# Nanobody changes against 6-carboxy-5,6,7,8-tetrahydropterin synthase

The target is 6-carboxy-5,6,7,8-tetrahydropterin synthase from Myxococcia.

Target sequence: MFEVSVQTTISASHRLRGHQGKCEKLHGHNWRIEATAGREELDGLGMVVDFSIFRQMLKEATASFDHTDLNGLPEFERVNPSSENLARIVYERLRPRLARGGVRLLRVTVWETEGSAAVYHEEE

Starting nanobody, numbered sequentially along the chain: QVKLEESGGGLVQAGGSLRLSCAASGSIDDIVDVGWFRQAPGKEREFVADIFWASGLAYYADSVKGRFTIYRDNYKNTVYLQMNSLKPEDTAVYYCNALSLGFTDEYWGQGTQVTVSS

Folding the sequences together gives this model.
């Protein structure tokens, strides 16, 4: 299997309801968001997917979070805006777009800090 | 709040060409992607092509690469699908599709029939 990755960054504020610590207070992060796609066999141009197309898809899937308070968004009304939930939502947004052209989304990785990341992928 | 109106379908012989149009109106400021799907009788709707609204990058299904070209008019809120070298297998109802920012809302047109005869 061949894999390719693209990244983007968002800046947003959040708090984790019920944490009972400093994470329950509103605070900001610069999240780095990476998407990884794959194919078993490369396309006619020898690629998994064009990087410019993939990067644009990721940018559009994440743009609504950038420069916002995540707790105020409908997506986070019933779940905390954790890095784990951010990864899942971005994954769910991207997977059908890539699938249109026969490309498999393997995972979304969200770095909350340089040393701390959450990853979402489906089994299979 | 977004309306999509397709036109340009018709009957054409194999090897011929058609150009489909999709005119978008209403609350289109949040639209990031416009494209085309098609559905043949007894089959599931399948992706044909789409174009990113701001960048003009285009993404194609393998079955139409090199034969179909999607593009946007710079002065109109209209996306075109130029279909060349048409085959009987391209016979379907063609639907325009639009996606909003964050891909949270999806809009569909009513469809236009394309029939390719042998």
């Amino acid at each position: 299997m061949f894999e390719v990755s693209v990244q983007t960054t968002i800046s947003a504020s959040h708090r984790l309801r019920g944490h009972q610590g400093k994470c329950e207070k509103l605070h900001g992060h610069n999240w780095r968001i990476e998407a990884t796609a794959g194919r078993e066999e490369l396309d006619g141009l020898g690629m998994v997917v064009d990087f410019s197309i993939f990067r644009q898809m990721l940018k559009e899937a994440t743009a609504s979070f950038d420069h916002t308070d995540l707790n105020g968004l409908p997506e986070f009304e019933r779940v905390n805006p954790s890095s784990e939930n951010l990864a899942r939502i971005v994954y769910e947004r991207l997977r059908p777009r890539l699938a249109r052209g026969g490309v498999r989304l393997l995972r979304v990785t969200v770095w909350e800090t340089e040393g701390s990341a959450a990853v979402y992928h489906e089994e299979e | 709040q977004v309306k999509l109106e397709e036109s340009g379908g018709g009957l054409v012989q194999a090897g011929g060409s058609l150009r489909l149009s999709c005119a978008a109106s209403g609350s289109i400021d949040d639209i990031v992607d416009v494209g085309w799907f098609r559905q043949a009788p007894g089959k599931e709707r399948e992706f044909v092509a789409d174009i990113f609204w701001a960048s003009g990058l285009a993404y194609y299904a393998d079955s139409v690469k090199g034969r179909f070209t999607i593009y946007r008019d710079n002065y109109k809120n209209t996306v075109y699908l130029q279909m060349n070298s048409l085959k009987p297998e391209d016979t379907a109802v063609y639907y325009c599709n639009a996606l909003s920012l964050g891909f949270t809302d999806e809009y569909w047109g009513q469809g236009t029939q394309v029939t390719v005869s042998s």

All structures and binding effects here are predictions from modelled interfaces, with nothing measured.

## L57R + Y59L

In the binder's CDR2, L57 rests on target S52, while Y59 lies against target I53, M57 and G101 and hydrogen-bonds to the L98 backbone. Changing both is predicted to be very harmful, so the starting nanobody remains the incumbent. No reliable bound arrangement emerges. Losing tyrosine's ring and hydroxyl could be responsible, as could placing a charge beside a nonpolar patch.

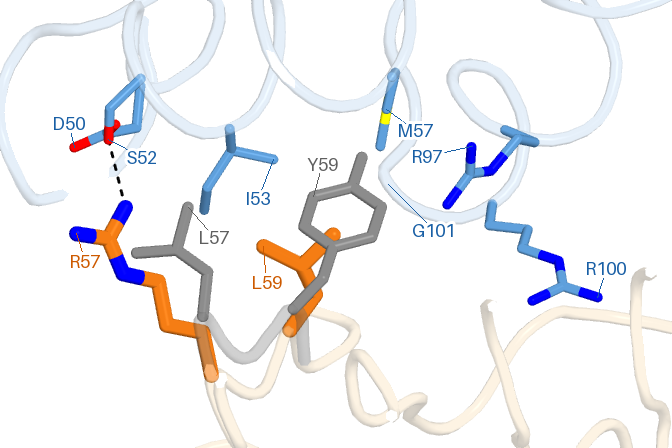
L57R + Y59L near target S52, I53 and M57, with old side chains gray, new ones orange and target residues blue. The close-ups each come from a single predicted structure, whose polar contacts are dashed; only those that persist from model to model count as bonds in the text.

## F52L + L99V

CDR2's F52 covers target Q56, M57 and E60, and CDR3's L99 grazes target R97 and R100. The pair is predicted to be harmless but offers no gain, and is not kept. L52 still meets Q56 and M57. Other binder contacts with target I53, Q56 and P96 appear, perhaps offsetting lost contacts with E60 and a lost salt bridge to R97.

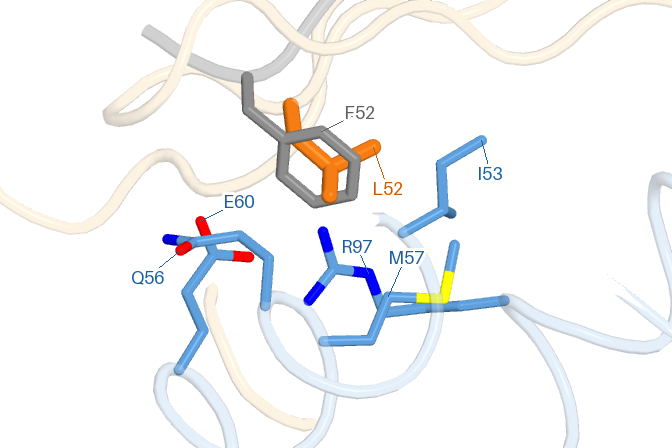
F52L beside target Q56, M57 and E60.

## T104P

T104 in CDR3 only brushes target E75 and R93. Proline here is predicted to be strongly harmful, and the complex cannot be modelled with confidence. Such light contacts do not explain the result. Proline restricts the backbone and removes its amide hydrogen, so it may distort the loop.

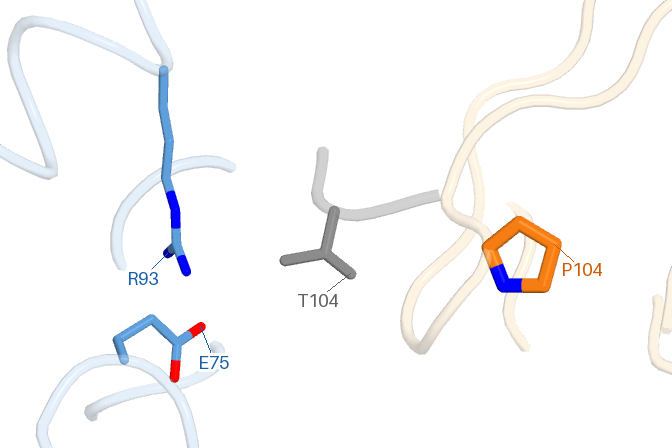
T104P overlaid on the incumbent's pose, near target E75 and R93.

## F52I + N97R

Binder F52 sits on the target helix at Q56, M57 and E60, while N97 in CDR3 hydrogen-bonds to target R100. The predicted effect is very harmful, leaving no dependable docking. The new arginine could repel target R100, and isoleucine, which branches close to the backbone, may fit poorly against the helix.

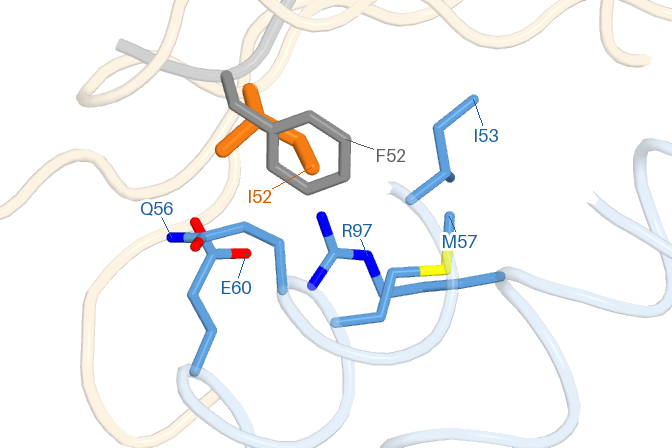
F52I with target Q56, M57 and E60.

## Y59D + E106W

Binder Y59 covers target I53 and M57, and E106 in CDR3 forms a salt bridge with target R100. This design is predicted to be severely harmful to binding. Its placement is uncertain, plausibly because it both puts a carboxylate against nonpolar side chains and removes a charge pair.

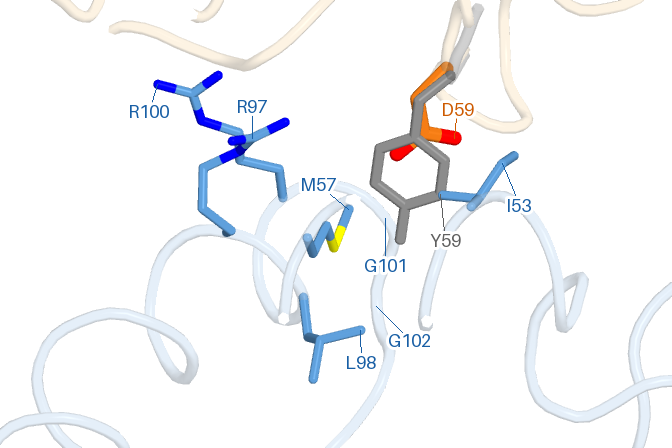
Y59D superimposed on the incumbent's pose, near target I53, M57 and L98.

## D33W + G102W

CDR1's D33 pairs with target R97. In CDR3, G102 makes backbone hydrogen bonds to target E60 and R93. The two tryptophans are predicted to be harmful, and no convincing complex results. Either the missing negative charge or the added bulk could account for that.

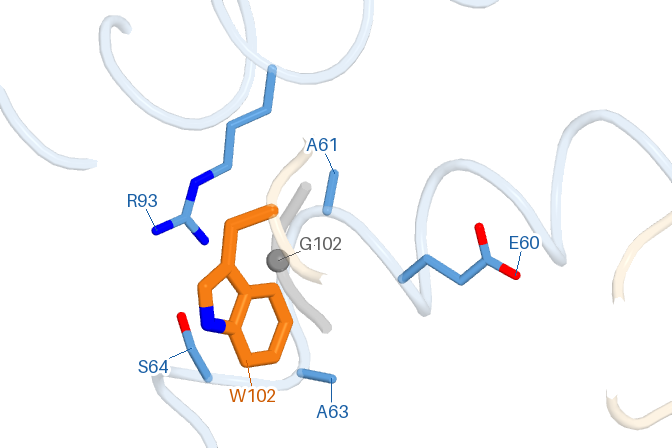
G102W near target E60, A61, S64 and R93.

## V32G + F52L

V32 in CDR1 touches target E60, which binder F52 also contacts along with Q56 and M57. This combination is predicted to be helpful and becomes the incumbent.

L52 now meets target Q56, M57 and R97. Binder F47, S55 and L57 gain contacts with target G101, Q56 and I53, respectively, although binder D50 loses its bridge to R97 and binder G102 its hydrogen bonds. The smaller side chains may let CDR2 settle better on the helix, but neither change is tested alone.

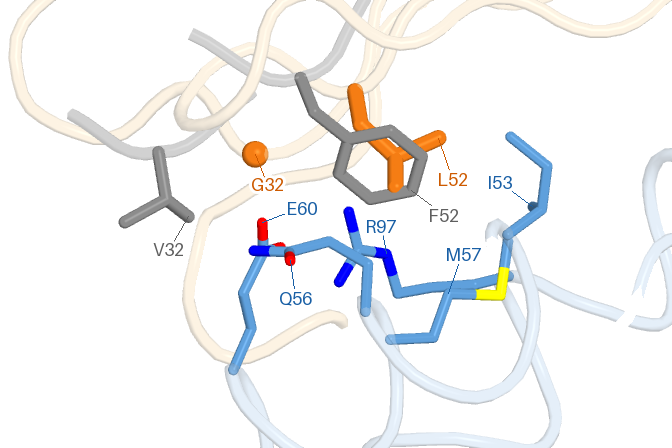
V32G + F52L facing target Q56, M57, E60 and R97.

## D50F + L57G

Within CDR2, D50 forms a salt bridge with target R100, and L57 now lies on target I53 and Q56. Replacing them is predicted to be harmful. F50 touches R100, which gains binder D33 as a partner, while G57 hardly reaches I53. The new contacts apparently cannot make up for the original charge pair and leucine's packing.

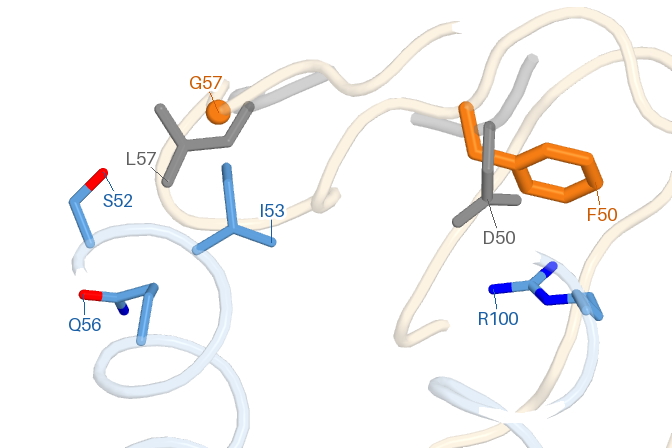
D50F + L57G with target I53, Q56 and R100.

## S55D

S55 in CDR2 leans against target Q56. Aspartate is predicted to be harmful here. It keeps that contact, but binder L57 shifts from target Q56 to S52, and binder Y59 moves its hydrogen bond from the target's R97 backbone to L98. Framework D62 also trades target D43 for a salt bridge with R39. Repulsion from nearby target E60 may drive the rearrangement.

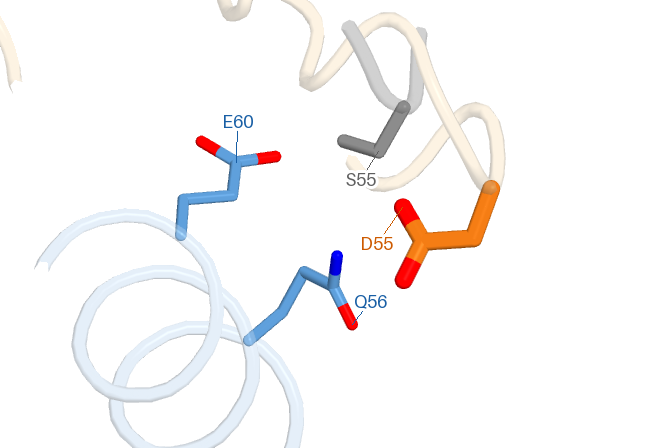
S55D beside target Q56 and E60.

## L99V

In the incumbent, CDR3's L99 spans target P96, R97 and R100. Shortening it is predicted to be harmful. Valine retains only R100, suggesting that leucine's reach matters. This cost might also have masked a benefit in the earlier F52L + L99V design, though the background differs.

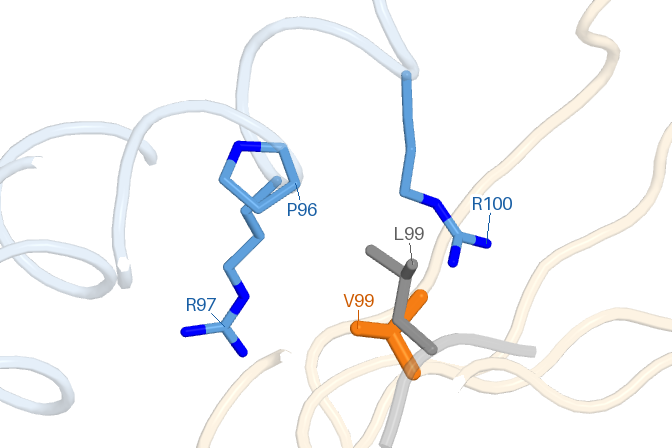
L99V against target P96, R97 and R100.

## L57Y + Y59K

Binder L57 and Y59 together cover target I53, Q56 and M57, with Y59 also bonding to the target's R97 backbone. The prediction is that this pair is very harmful. No trustworthy pose is found, as in the earlier designs that replace Y59. That points to the tyrosine's importance, although each carries a second change.

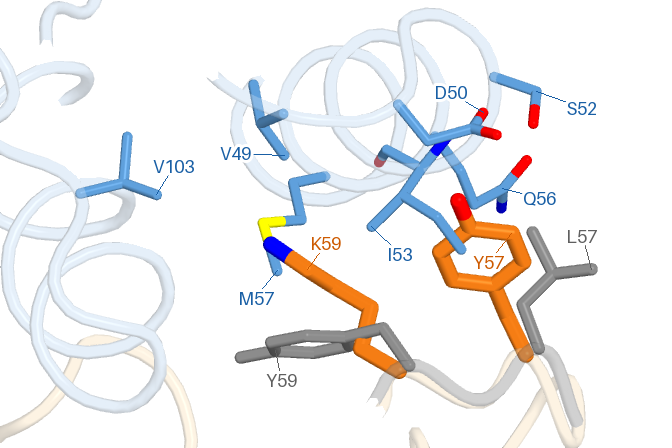
L57Y + Y59K laid onto the incumbent's pose, near target I53, Q56 and M57.

## A54N

CDR2's A54 makes only glancing contact with target E60. Asparagine is predicted to be harmless, with no advantage, and the incumbent stays. N54 finds no consistent partner on the target, so it probably faces solvent.

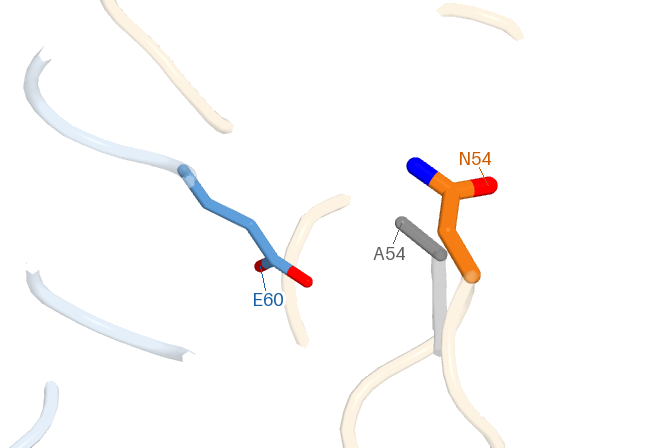
A54N near target E60.

## A54Y + L99Q

Binder A54 sits at the edge by target E60, while L99 lies across target P96, R97 and R100. Together these changes are predicted to be highly harmful. Y54 makes no lasting contact, and Q99 keeps P96 and R100 but loses R97. A polar amide may suit that surface less well than leucine, though the contacts hardly explain so large a drop.

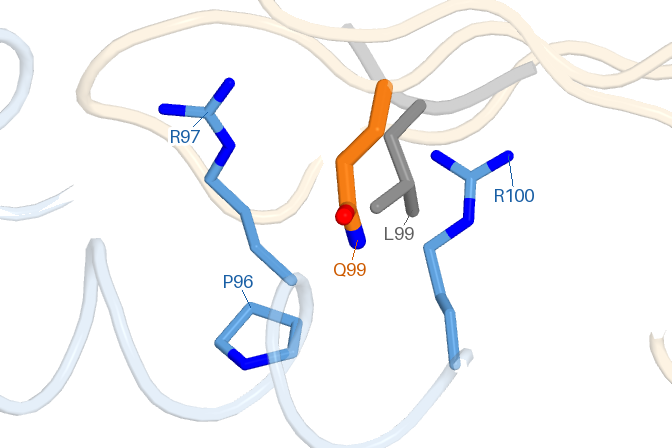
L99Q beside target P96, R97 and R100.

## S55I + L99R

Binder S55 contacts target Q56, and L99 lies against target P96 and the arginines R97 and R100. The result is predicted to be very harmful, with no credible bound geometry. Repulsion between the new arginine and those two is a likely cause, and the bulkier I55 may contribute.

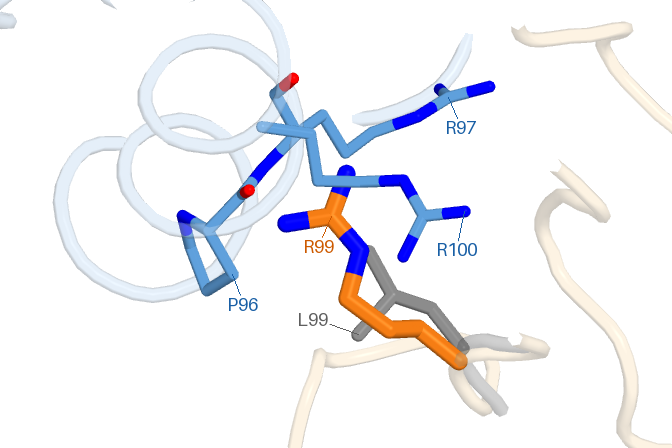
L99R overlaid on the incumbent's pose, by target P96, R97 and R100.

## G35S + L52F

G35 in CDR1 scarcely reaches target R100, and binder L52 contacts target Q56, M57 and R97. Adding serine while restoring phenylalanine is predicted to be harmful. F52 spreads over target I53, Q56, M57 and E60, but binder F47 loses target G101, S55 loses Q56, and Y59 loses its bond to the R97 backbone. The ring may push its neighbours out of place, though an effect of S35 cannot be excluded.

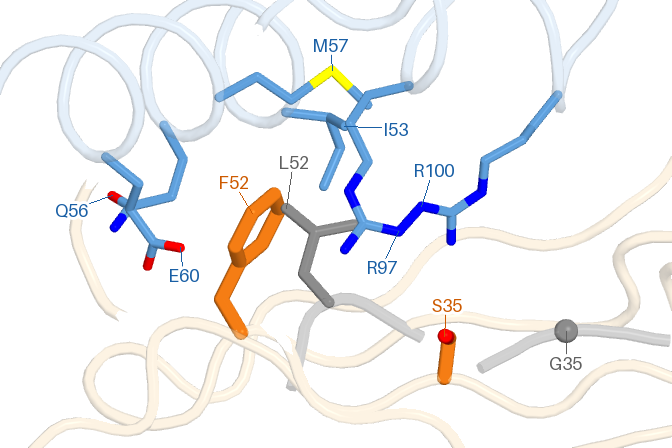
G35S + L52F with target Q56, M57, E60, R97 and R100.

## L52Y + F103M

Binder L52 reaches both target helices, and CDR3's F103 rests on target R93, P96 and R97. This pair is predicted to be harmful. Y52 hydrogen-bonds to target R97, and M103 contacts target E60, A61, R93 and R97. However, binder F47, S55 and Y59 lose the same contacts as in the previous design, again suggesting that a ring at position 52 seats the binder less well.

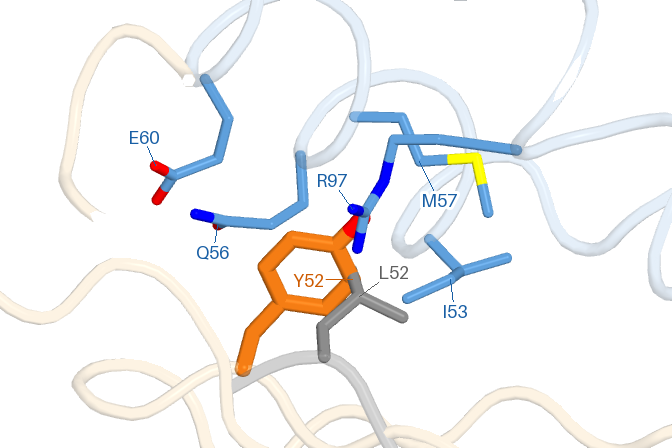
L52Y among target Q56, M57, E60 and R97.

## G102L

G102 in CDR3 has no persistent target contact in the incumbent. Leucine is predicted to be helpful and is carried forward with V32G + F52L. It lies against target R93, while binder L101 gains target E60 and T104 gains target P96. The side chain probably uses the nonpolar stem of the arginine, and replacing glycine may also steady the loop.

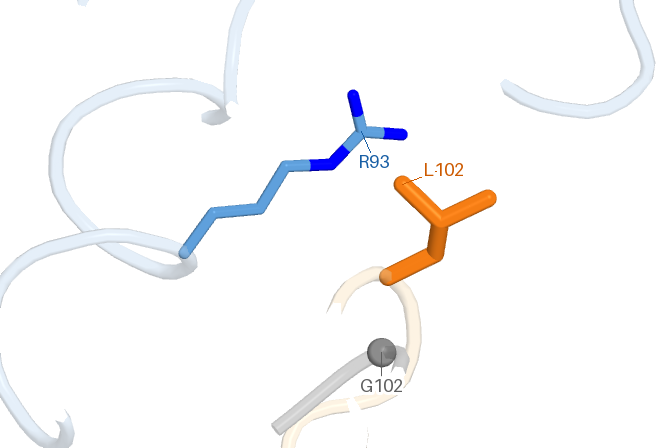
G102L next to target R93.

## S100G + F103T

Neither S100 nor F103 in CDR3 holds a steady target contact in the new incumbent. Changing both is predicted to be helpful, and this design takes over. G100 and T103 also lack stable partners, so direct contacts do not explain the gain. Glycine might ease a turn, or threonine might remove an awkward, unused ring.

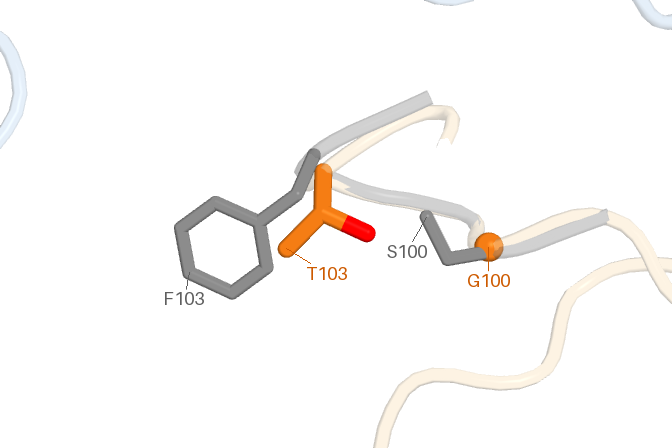
S100G + F103T, with no target residue close enough to draw.

## What the predictions favor

The best design carries V32G + F52L + S100G + G102L + F103T. It is predicted to bind far better than the start, with a confidently modelled interface.

Final sequence: QVKLEESGGGLVQAGGSLRLSCAASGSIDDIGDVGWFRQAPGKEREFVADILWASGLAYYADSVKGRFTIYRDNYKNTVYLQMNSLKPEDTAVYYCNALGLLTTDEYWGQGTQVTVSS

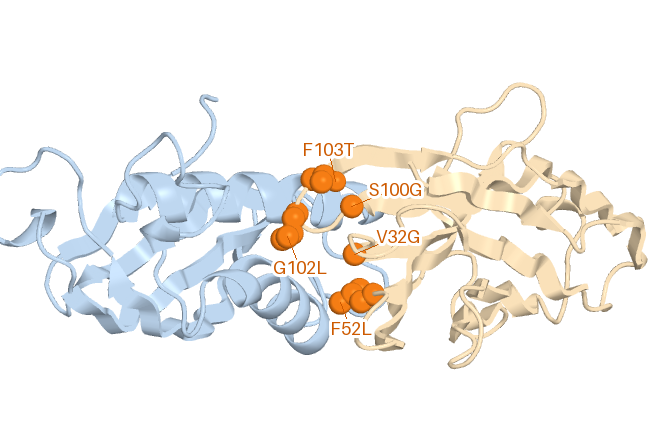
The whole final complex, with the target pale blue, the binder pale orange and side chains that differ from the start as orange spheres.

Around target R97 and R100, the predictions favor acidic and polar partners. Binder D33 and the G32 backbone engage R97, while binder D50 and N97 engage R100, flanked by framework F37 and F47. Leucines at binder 99 and 102 add nonpolar contact along that helix. At the edge, framework K65 pairs with target D43.

Against target I53, Q56 and M57, the favored CDR2 has leucines at 52 and 57, a small neutral serine at 55, and a tyrosine at 59 that both packs and hydrogen-bonds. Small residues at binder 32, 100 and 103 are favored too, though that evidence comes from paired changes.

The predictions argue most directly against aspartate at binder 55, valine at 99 and proline at 104. Paired changes also caution against replacing Y59, removing the acids at 33 and 50, putting a ring at 52, or pointing positive charge at the target's arginines.